Client: The target is Immunity protein 50 from Bacteroidota, or possibly one domain of it.

Its sequence: MNEFSHRTFKLWAYTVSHSFLILRSPMLFEDLDGYSSETDYNIDIEFTAVEYLDVPYKFTSLKICELLGDVIPLRLQFYSLKLGFKTFQLQTDEGCYYIVAGSYRIGKNRWVSESRINNPSLEYDEILGTSG

The starting minibinder, 74 residues long: GRQIIYLKKNYILEFEEDEDTGDWYLIIIEYDDDGNVIDEQTLNIDEGDYTIEVSDDDVIENEGGTLTLYKRIN

Here is the predicted structure of the unmutated complex.
């Protein structure tokens, strides 16, 4: 699964030493409008070996596509031609944004404030998707 | 003016929105080699533009509600 309509995502955390990025669509709590079995969990998207990113702090809806060859924007080709790196396009309601990284994976969790940036031993409730 | 912040590699960046004001905050956390937090700095990133330079290689810029990270070309 790599498409999430009507979820709001936030830039969550980035570790400099490992080039590790998390985007999160935060869960809602029982006292908030829109709470349901479909919003009572976080969705984390982890990007590993990030070489380039260009994302807003908050955006709505997300579909992730890997770009290949000449559809990769010219300004990103320097970063994306290295072995093991892929260009990911983030399609959102606000526009398209780009991340060049080694891989990503998508996991469900119910951690209130923690993430795998803070505690790498945390395990997701379910892996929803992966790159490649 | 863009403000430039110089970091070493042992840092984590966290991003928080104040739900009452809508302001975004960058929390810069330094860790030692054992994983202990040894410093924490908080910036209101809606009150200015910031560039974070990590050693000589990585640059992280904040502008117009968008975060950009890229490798410095030398």
């Amino acid at each position: 699964m790599n498409e999430f309509s009507h979820r709001t995502f936030k830039l969550w955390a980035y570790t400099v030493s490992h080039s590790f990025l998390i985007l999160r669509s935060p869960m809602l709590f029982e006292d908030l409008d829109g709470y349901s079995s479909e919003t009572d969990y976080n969705i984390d998207i982890e990007f590993t070996a990030v070489e380039y990113l260009d994302v807003p702090y908050k955006f709505t809806s997300l579909k992730i596509c890997e770009l290949l060859g000449d559809v990769i924007p010219l300004r990103l080709q320097f970063y994306s031609l290295k072995l093991g790196f892929k260009t990911f396009q983030l399609q959102t309601d606000e526009g398209c944004y780009y991340i060049v990284a080694g891989s990503y994976r998508i996991g469900k969790n119910r951690w209130v404030s923690e993430s795998r940036i803070n505690n790498p031993s945390l395990e997701y409730d379910e892996i929803l998707g992966t790159s490649g | 003016g863009r403000q430039i912040i110089y970091l070493k590699k042992n840092y984590i960046l966290e991003f928080e929105e104040d739900e009452d004001t809508g302001d975004w905050y960058l929390i810069i956390i330094e860790y030692d080699d054992d994983g202990n937090v040894i410093d924490e700095q908080t910036l209101n990133i809606d009150e200015g533009d910031y560039t974070i330079e990590v050693s000589d290689d990585d640059v992280i810029e904040n502008e117009g509600g968008t975060l950009t990270l890229y490798k410095r070309i030398n």

What is the site like?

Consultant: It is mostly strands. Binder strand 2 pairs with the target backbone from W12 to V16, while strand 7 runs along target E51 to V55, near helical F78 and Y79. All structures and binding outcomes here are computer predictions, not measurements.

Client: Take the start as the template. Binder L13, in strand 2, rests against target Y14 and pairs with its backbone, while binder E14 hydrogen-bonds to target N118. What does L13G+E14D do?

Consultant: It scores below the template, and no reliable complex emerges. Glycine may cost packing and loosen the strand, and aspartate may fall short of N118, but their effects cannot be separated.

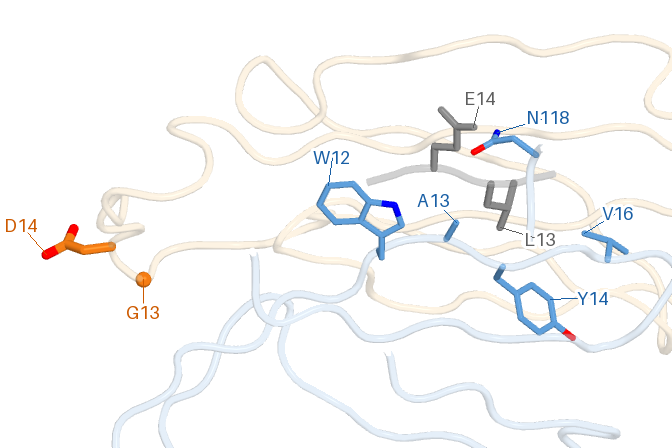
L13G+E14D overlaid on the template's pose, with old side chains gray, new ones orange, and target residues including Y14 and N118 blue. The close-ups each come from a single predicted structure, whose polar contacts are dashed; the description keeps to bonds found in a majority of the models.

Client: Binder I45 sits in a loop against target Y57. What about I45L?

Consultant: That is a large predicted gain, and the variant becomes the template. Leucine touches the same tyrosine, so the contacts alone don't explain it. Branching farther from the backbone may let it fit the ring better.

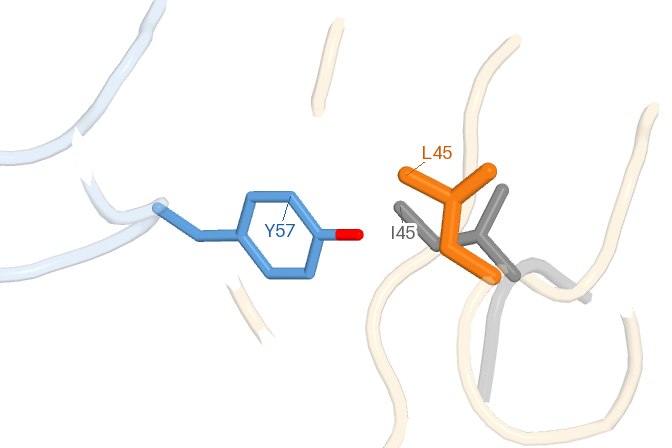
I45L beside target Y57.

Client: In strand 7, binder L69 contacts target Y14 and L53 and pairs with the L53 backbone. How does L69I fare?

Consultant: It scores about level, so the template keeps leucine. Isoleucine makes the same contacts, suggesting that either shape fits here.

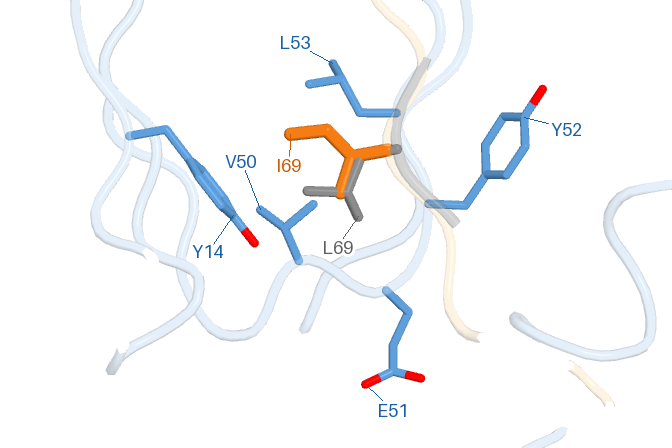
L69I among target Y14, Y52 and L53.

Client: Binder I12, in strand 2, touches target I117. Binder T68, in strand 7, touches target Y52 and hydrogen-bonds to D54. And I12T+T68W?

Consultant: It comes out ahead in the prediction, and both mutations join the template. T12 touches and hydrogen-bonds to target T15, while W68 lies against target Y52 and D54. Binder Y11 gains contacts with target Y14 and T15, though some contacts with target V16 and S17 go. Threonine's hydroxyl, tryptophan's broad ring or both could be responsible.

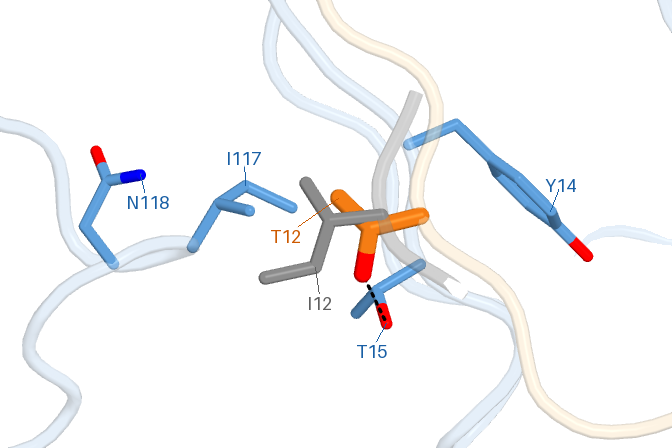
I12T with target T15 and I117.

Client: Binder D58, in strand 6, only grazes target Y14 and V16. What happens with D58E?

Consultant: Predicted affinity is essentially unchanged, and D58 stays. The longer glutamate hydrogen-bonds to target Y14, but such a bond may only replace one with water.

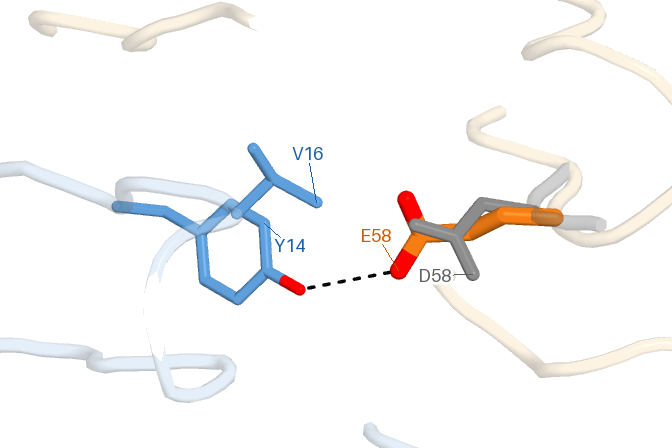
D58E near target Y14 and V16.

Client: Binder F15, in strand 2, lies against target L11 and W12 and pairs with the W12 backbone. How about F15I?

Consultant: The variant scores far below the template and has no dependable placement on the target. A smaller, branched side chain probably cannot replace the flat ring.

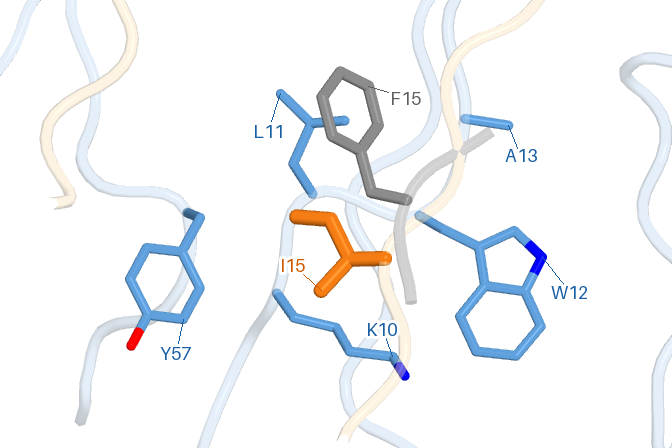
F15I with target L11, W12 and Y57.

Client: Farther along that strand, binder E17 forms salt bridges with target K10 and K58. What does E17Y give?

Consultant: Roughly a tie, so E17 is kept. Tyrosine finds no lasting contact, which suggests the salt bridges contribute little, as is common for exposed charge pairs.

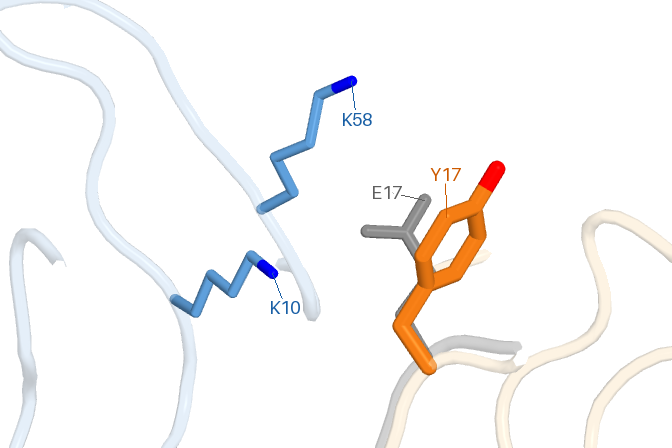
E17Y near target K10 and K58.

Client: Back in the loop, binder L45 leans on target Y57. What about L45K?

Consultant: Predicted affinity decreases sharply. Lysine makes no stable contact, and although binder F15 picks up target Y57, strand 7 loses packing against target Y52 and D54. A flexible, charged side chain seems a poor substitute for leucine at this ring.

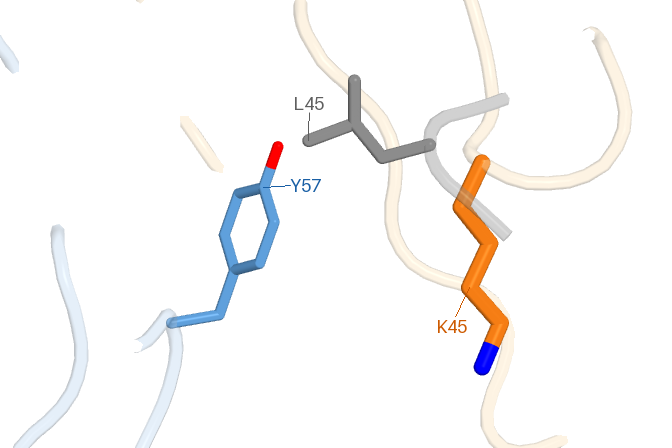
L45K beside target Y57.

Client: Binder L67, in strand 7, touches target L11 and pairs with the backbone of target V55. How does L67R compare?

Consultant: It is far inferior by the score, with no convincing bound arrangement. Arginine probably pushes bulk and charge into a nonpolar part of the interface.

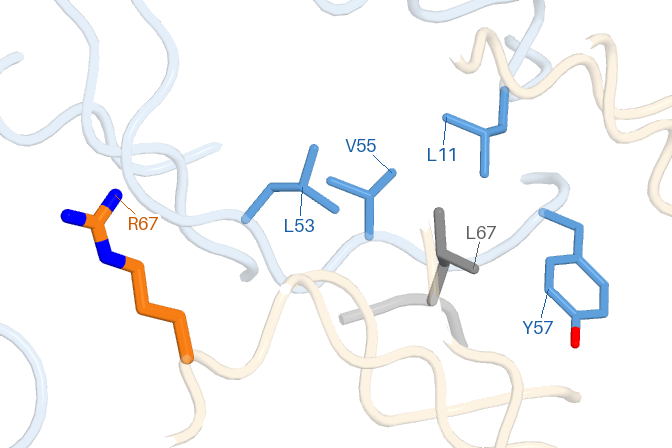
L67R overlaid on the template's pose, with target L11, L53, V55 and Y57.

Client: Binder L69 meets target Y14 and L53, and its neighbor Y70 meets target Y52 and Y79. What does L69V+Y70W do?

Consultant: It brings a large predicted loss. V69 keeps leucine's partners, but W70 retains only target Y79. Binder W68 also loses target Y52, and strand 2 gives up some contacts. The larger ring may fit poorly, or valine may underfill its space; neither is tested alone.

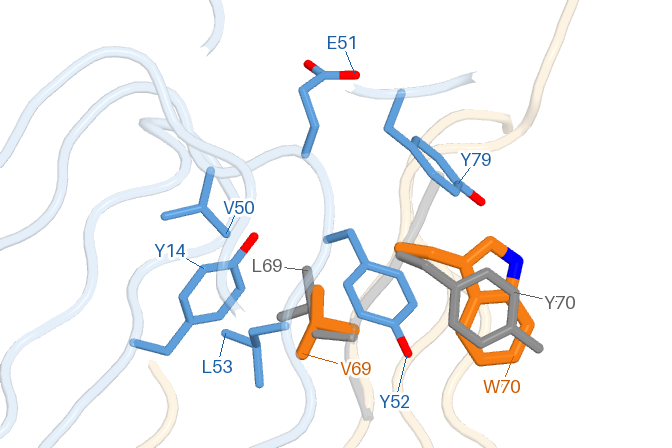
L69V+Y70W with target Y14, Y52, L53 and Y79.

Client: Binder T12 hydrogen-bonds to target T15, while binder D58 skims target Y14 and V16. And T12Y+D58Y?

Consultant: That variant comes out behind in the prediction. Y12 spreads over target T15, I117 and N118, and Y58 hydrogen-bonds to target S19. However, the hydrogen bonds from binder positions 11 and 12 to target T15 disappear, and binder Y70 leaves target Y52. The new contacts may be worth less than those they displace.

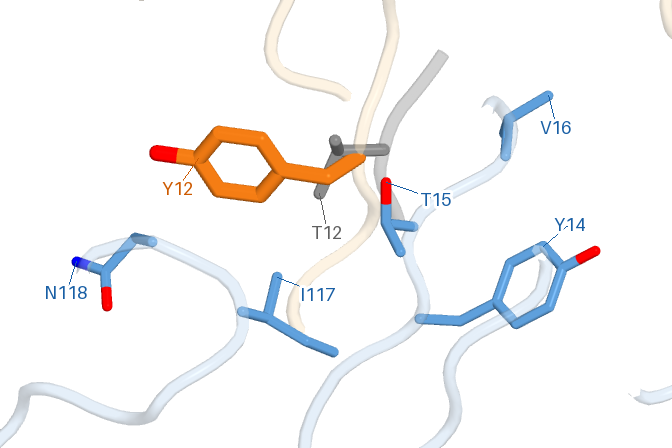
T12Y with target T15, I117 and N118.

Client: Binder L13 sits against target Y14, and binder E19, in a loop, just brushes target K10. What about L13S+E19D?

Consultant: It falls far below the template's score, and its position on the target is uncertain. Both variants that shrink L13 do worse, hinting that its nonpolar bulk matters, but each carries a second mutation.

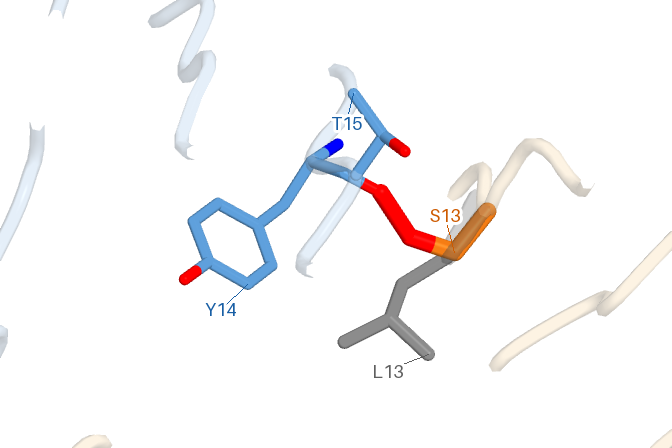
L13S beside target Y14 and T15.

Client: Binder Y70 contacts target Y52 and Y79. How does Y70F do?

Consultant: Predicted affinity decreases steeply, and no trustworthy complex is modelled. Only the hydroxyl is removed, so it appears important, although the template's contacts show no hydrogen bond to explain why.

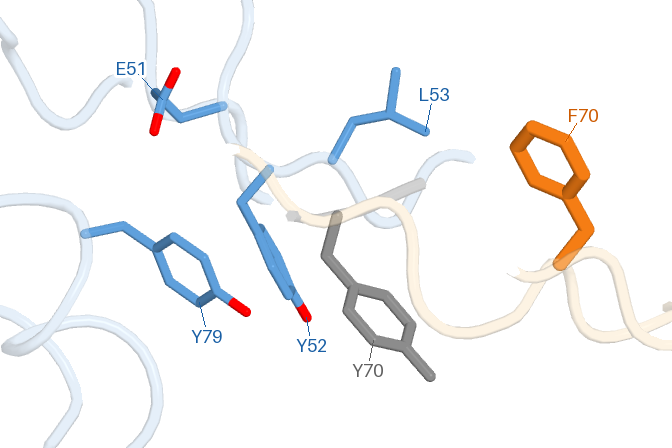
Y70F overlaid on the template's pose, with target Y52 and Y79.

Client: Binder F15 rests on target L11 and W12, and binder D58 hardly reaches target Y14 and V16. What comes of F15Y+D58T?

Consultant: A predicted loss. Y15 keeps target L11 and the backbone pairing but shifts its packing from target W12 to Y57, while T58 has no consistent partner. Binder Y11 and T12 also lose contacts. The added hydroxyl may displace the ring, though D58T could contribute.

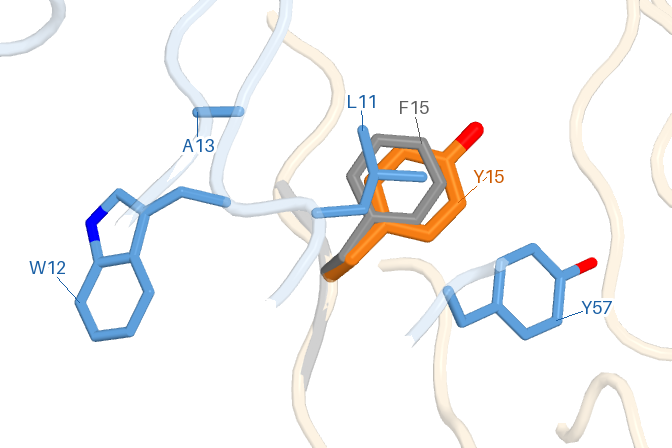
F15Y with target L11, W12 and Y57.

Client: Binder Y11, in strand 2, covers target Y14 and V16, and binder L67 meets target L11. Both also make backbone hydrogen bonds. What about Y11A+L67A?

Consultant: It comes out far behind in the prediction. The alanines still pair with the backbones of target V16 and V55, and A67 touches target Y57, but the original side-chain packing is gone. Backbone pairing alone seems insufficient at one or both positions.

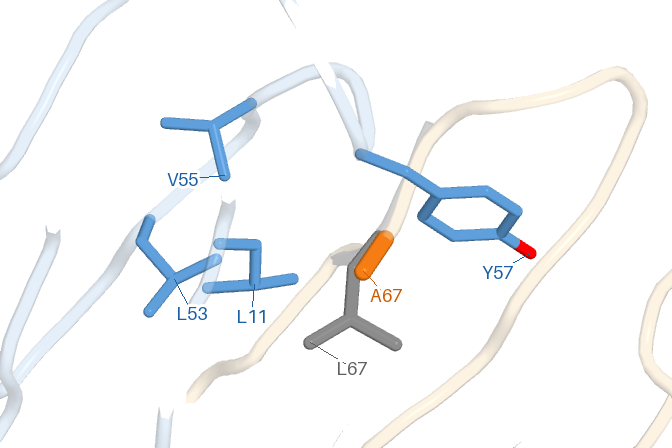
L67A with target L11, V55 and Y57.

Client: Binder L45 touches target Y57, and binder W68 lies over target Y52 and D54. How does L45V+W68M compare?

Consultant: By the score, it is much inferior. V45 still touches target Y57, which also gains other binder contacts, but M68 keeps only target D54. Valine branches near the backbone like the earlier isoleucine, and methionine has no ring to lay on Y52, so either could be responsible.

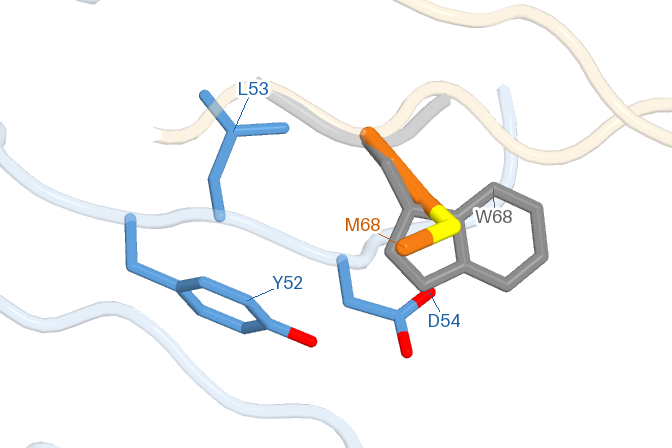
W68M with target Y52, L53 and D54.

Client: Which design ranks highest overall?

Consultant: The template carrying I12T+I45L+T68W, which scores far above the start and has a confidently predicted interface.

Its sequence: GRQIIYLKKNYTLEFEEDEDTGDWYLIIIEYDDDGNVIDEQTLNLDEGDYTIEVSDDDVIENEGGTLWLYKRIN

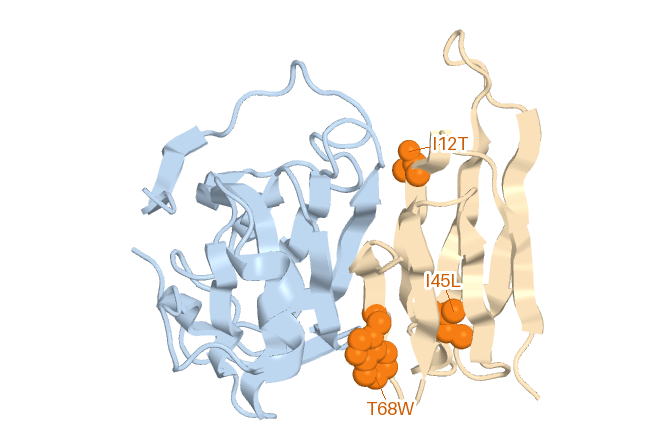
The whole final complex, with the target pale blue, the binder pale orange, and the side chains of I12T+I45L+T68W as orange spheres.

Client: So what does this target want from a binder?

Consultant: The predictions favor two strands that pair with the target backbone and cover it with substantial nonpolar side chains. Single mutations give the clearest preferences: binder F15 against target L11 and W12, binder L67 against target L11, binder Y70 with its hydroxyl by target Y52 and Y79, and loop residue L45 on target Y57.

Paired mutations suggest, less firmly, a ring at binder position 11, leucine at 13, a small hydrogen-bonding residue at 12 and tryptophan at 68. Position 69 accepts leucine or isoleucine, and neither the salt bridges at 17 nor an extra hydrogen bond at 58 seems to matter much.

The predictions argue against positive charge at binder positions 45 and 67, isoleucine at 15 or 45, phenylalanine at 70, and trimming the large interface side chains down to glycine, alanine or serine.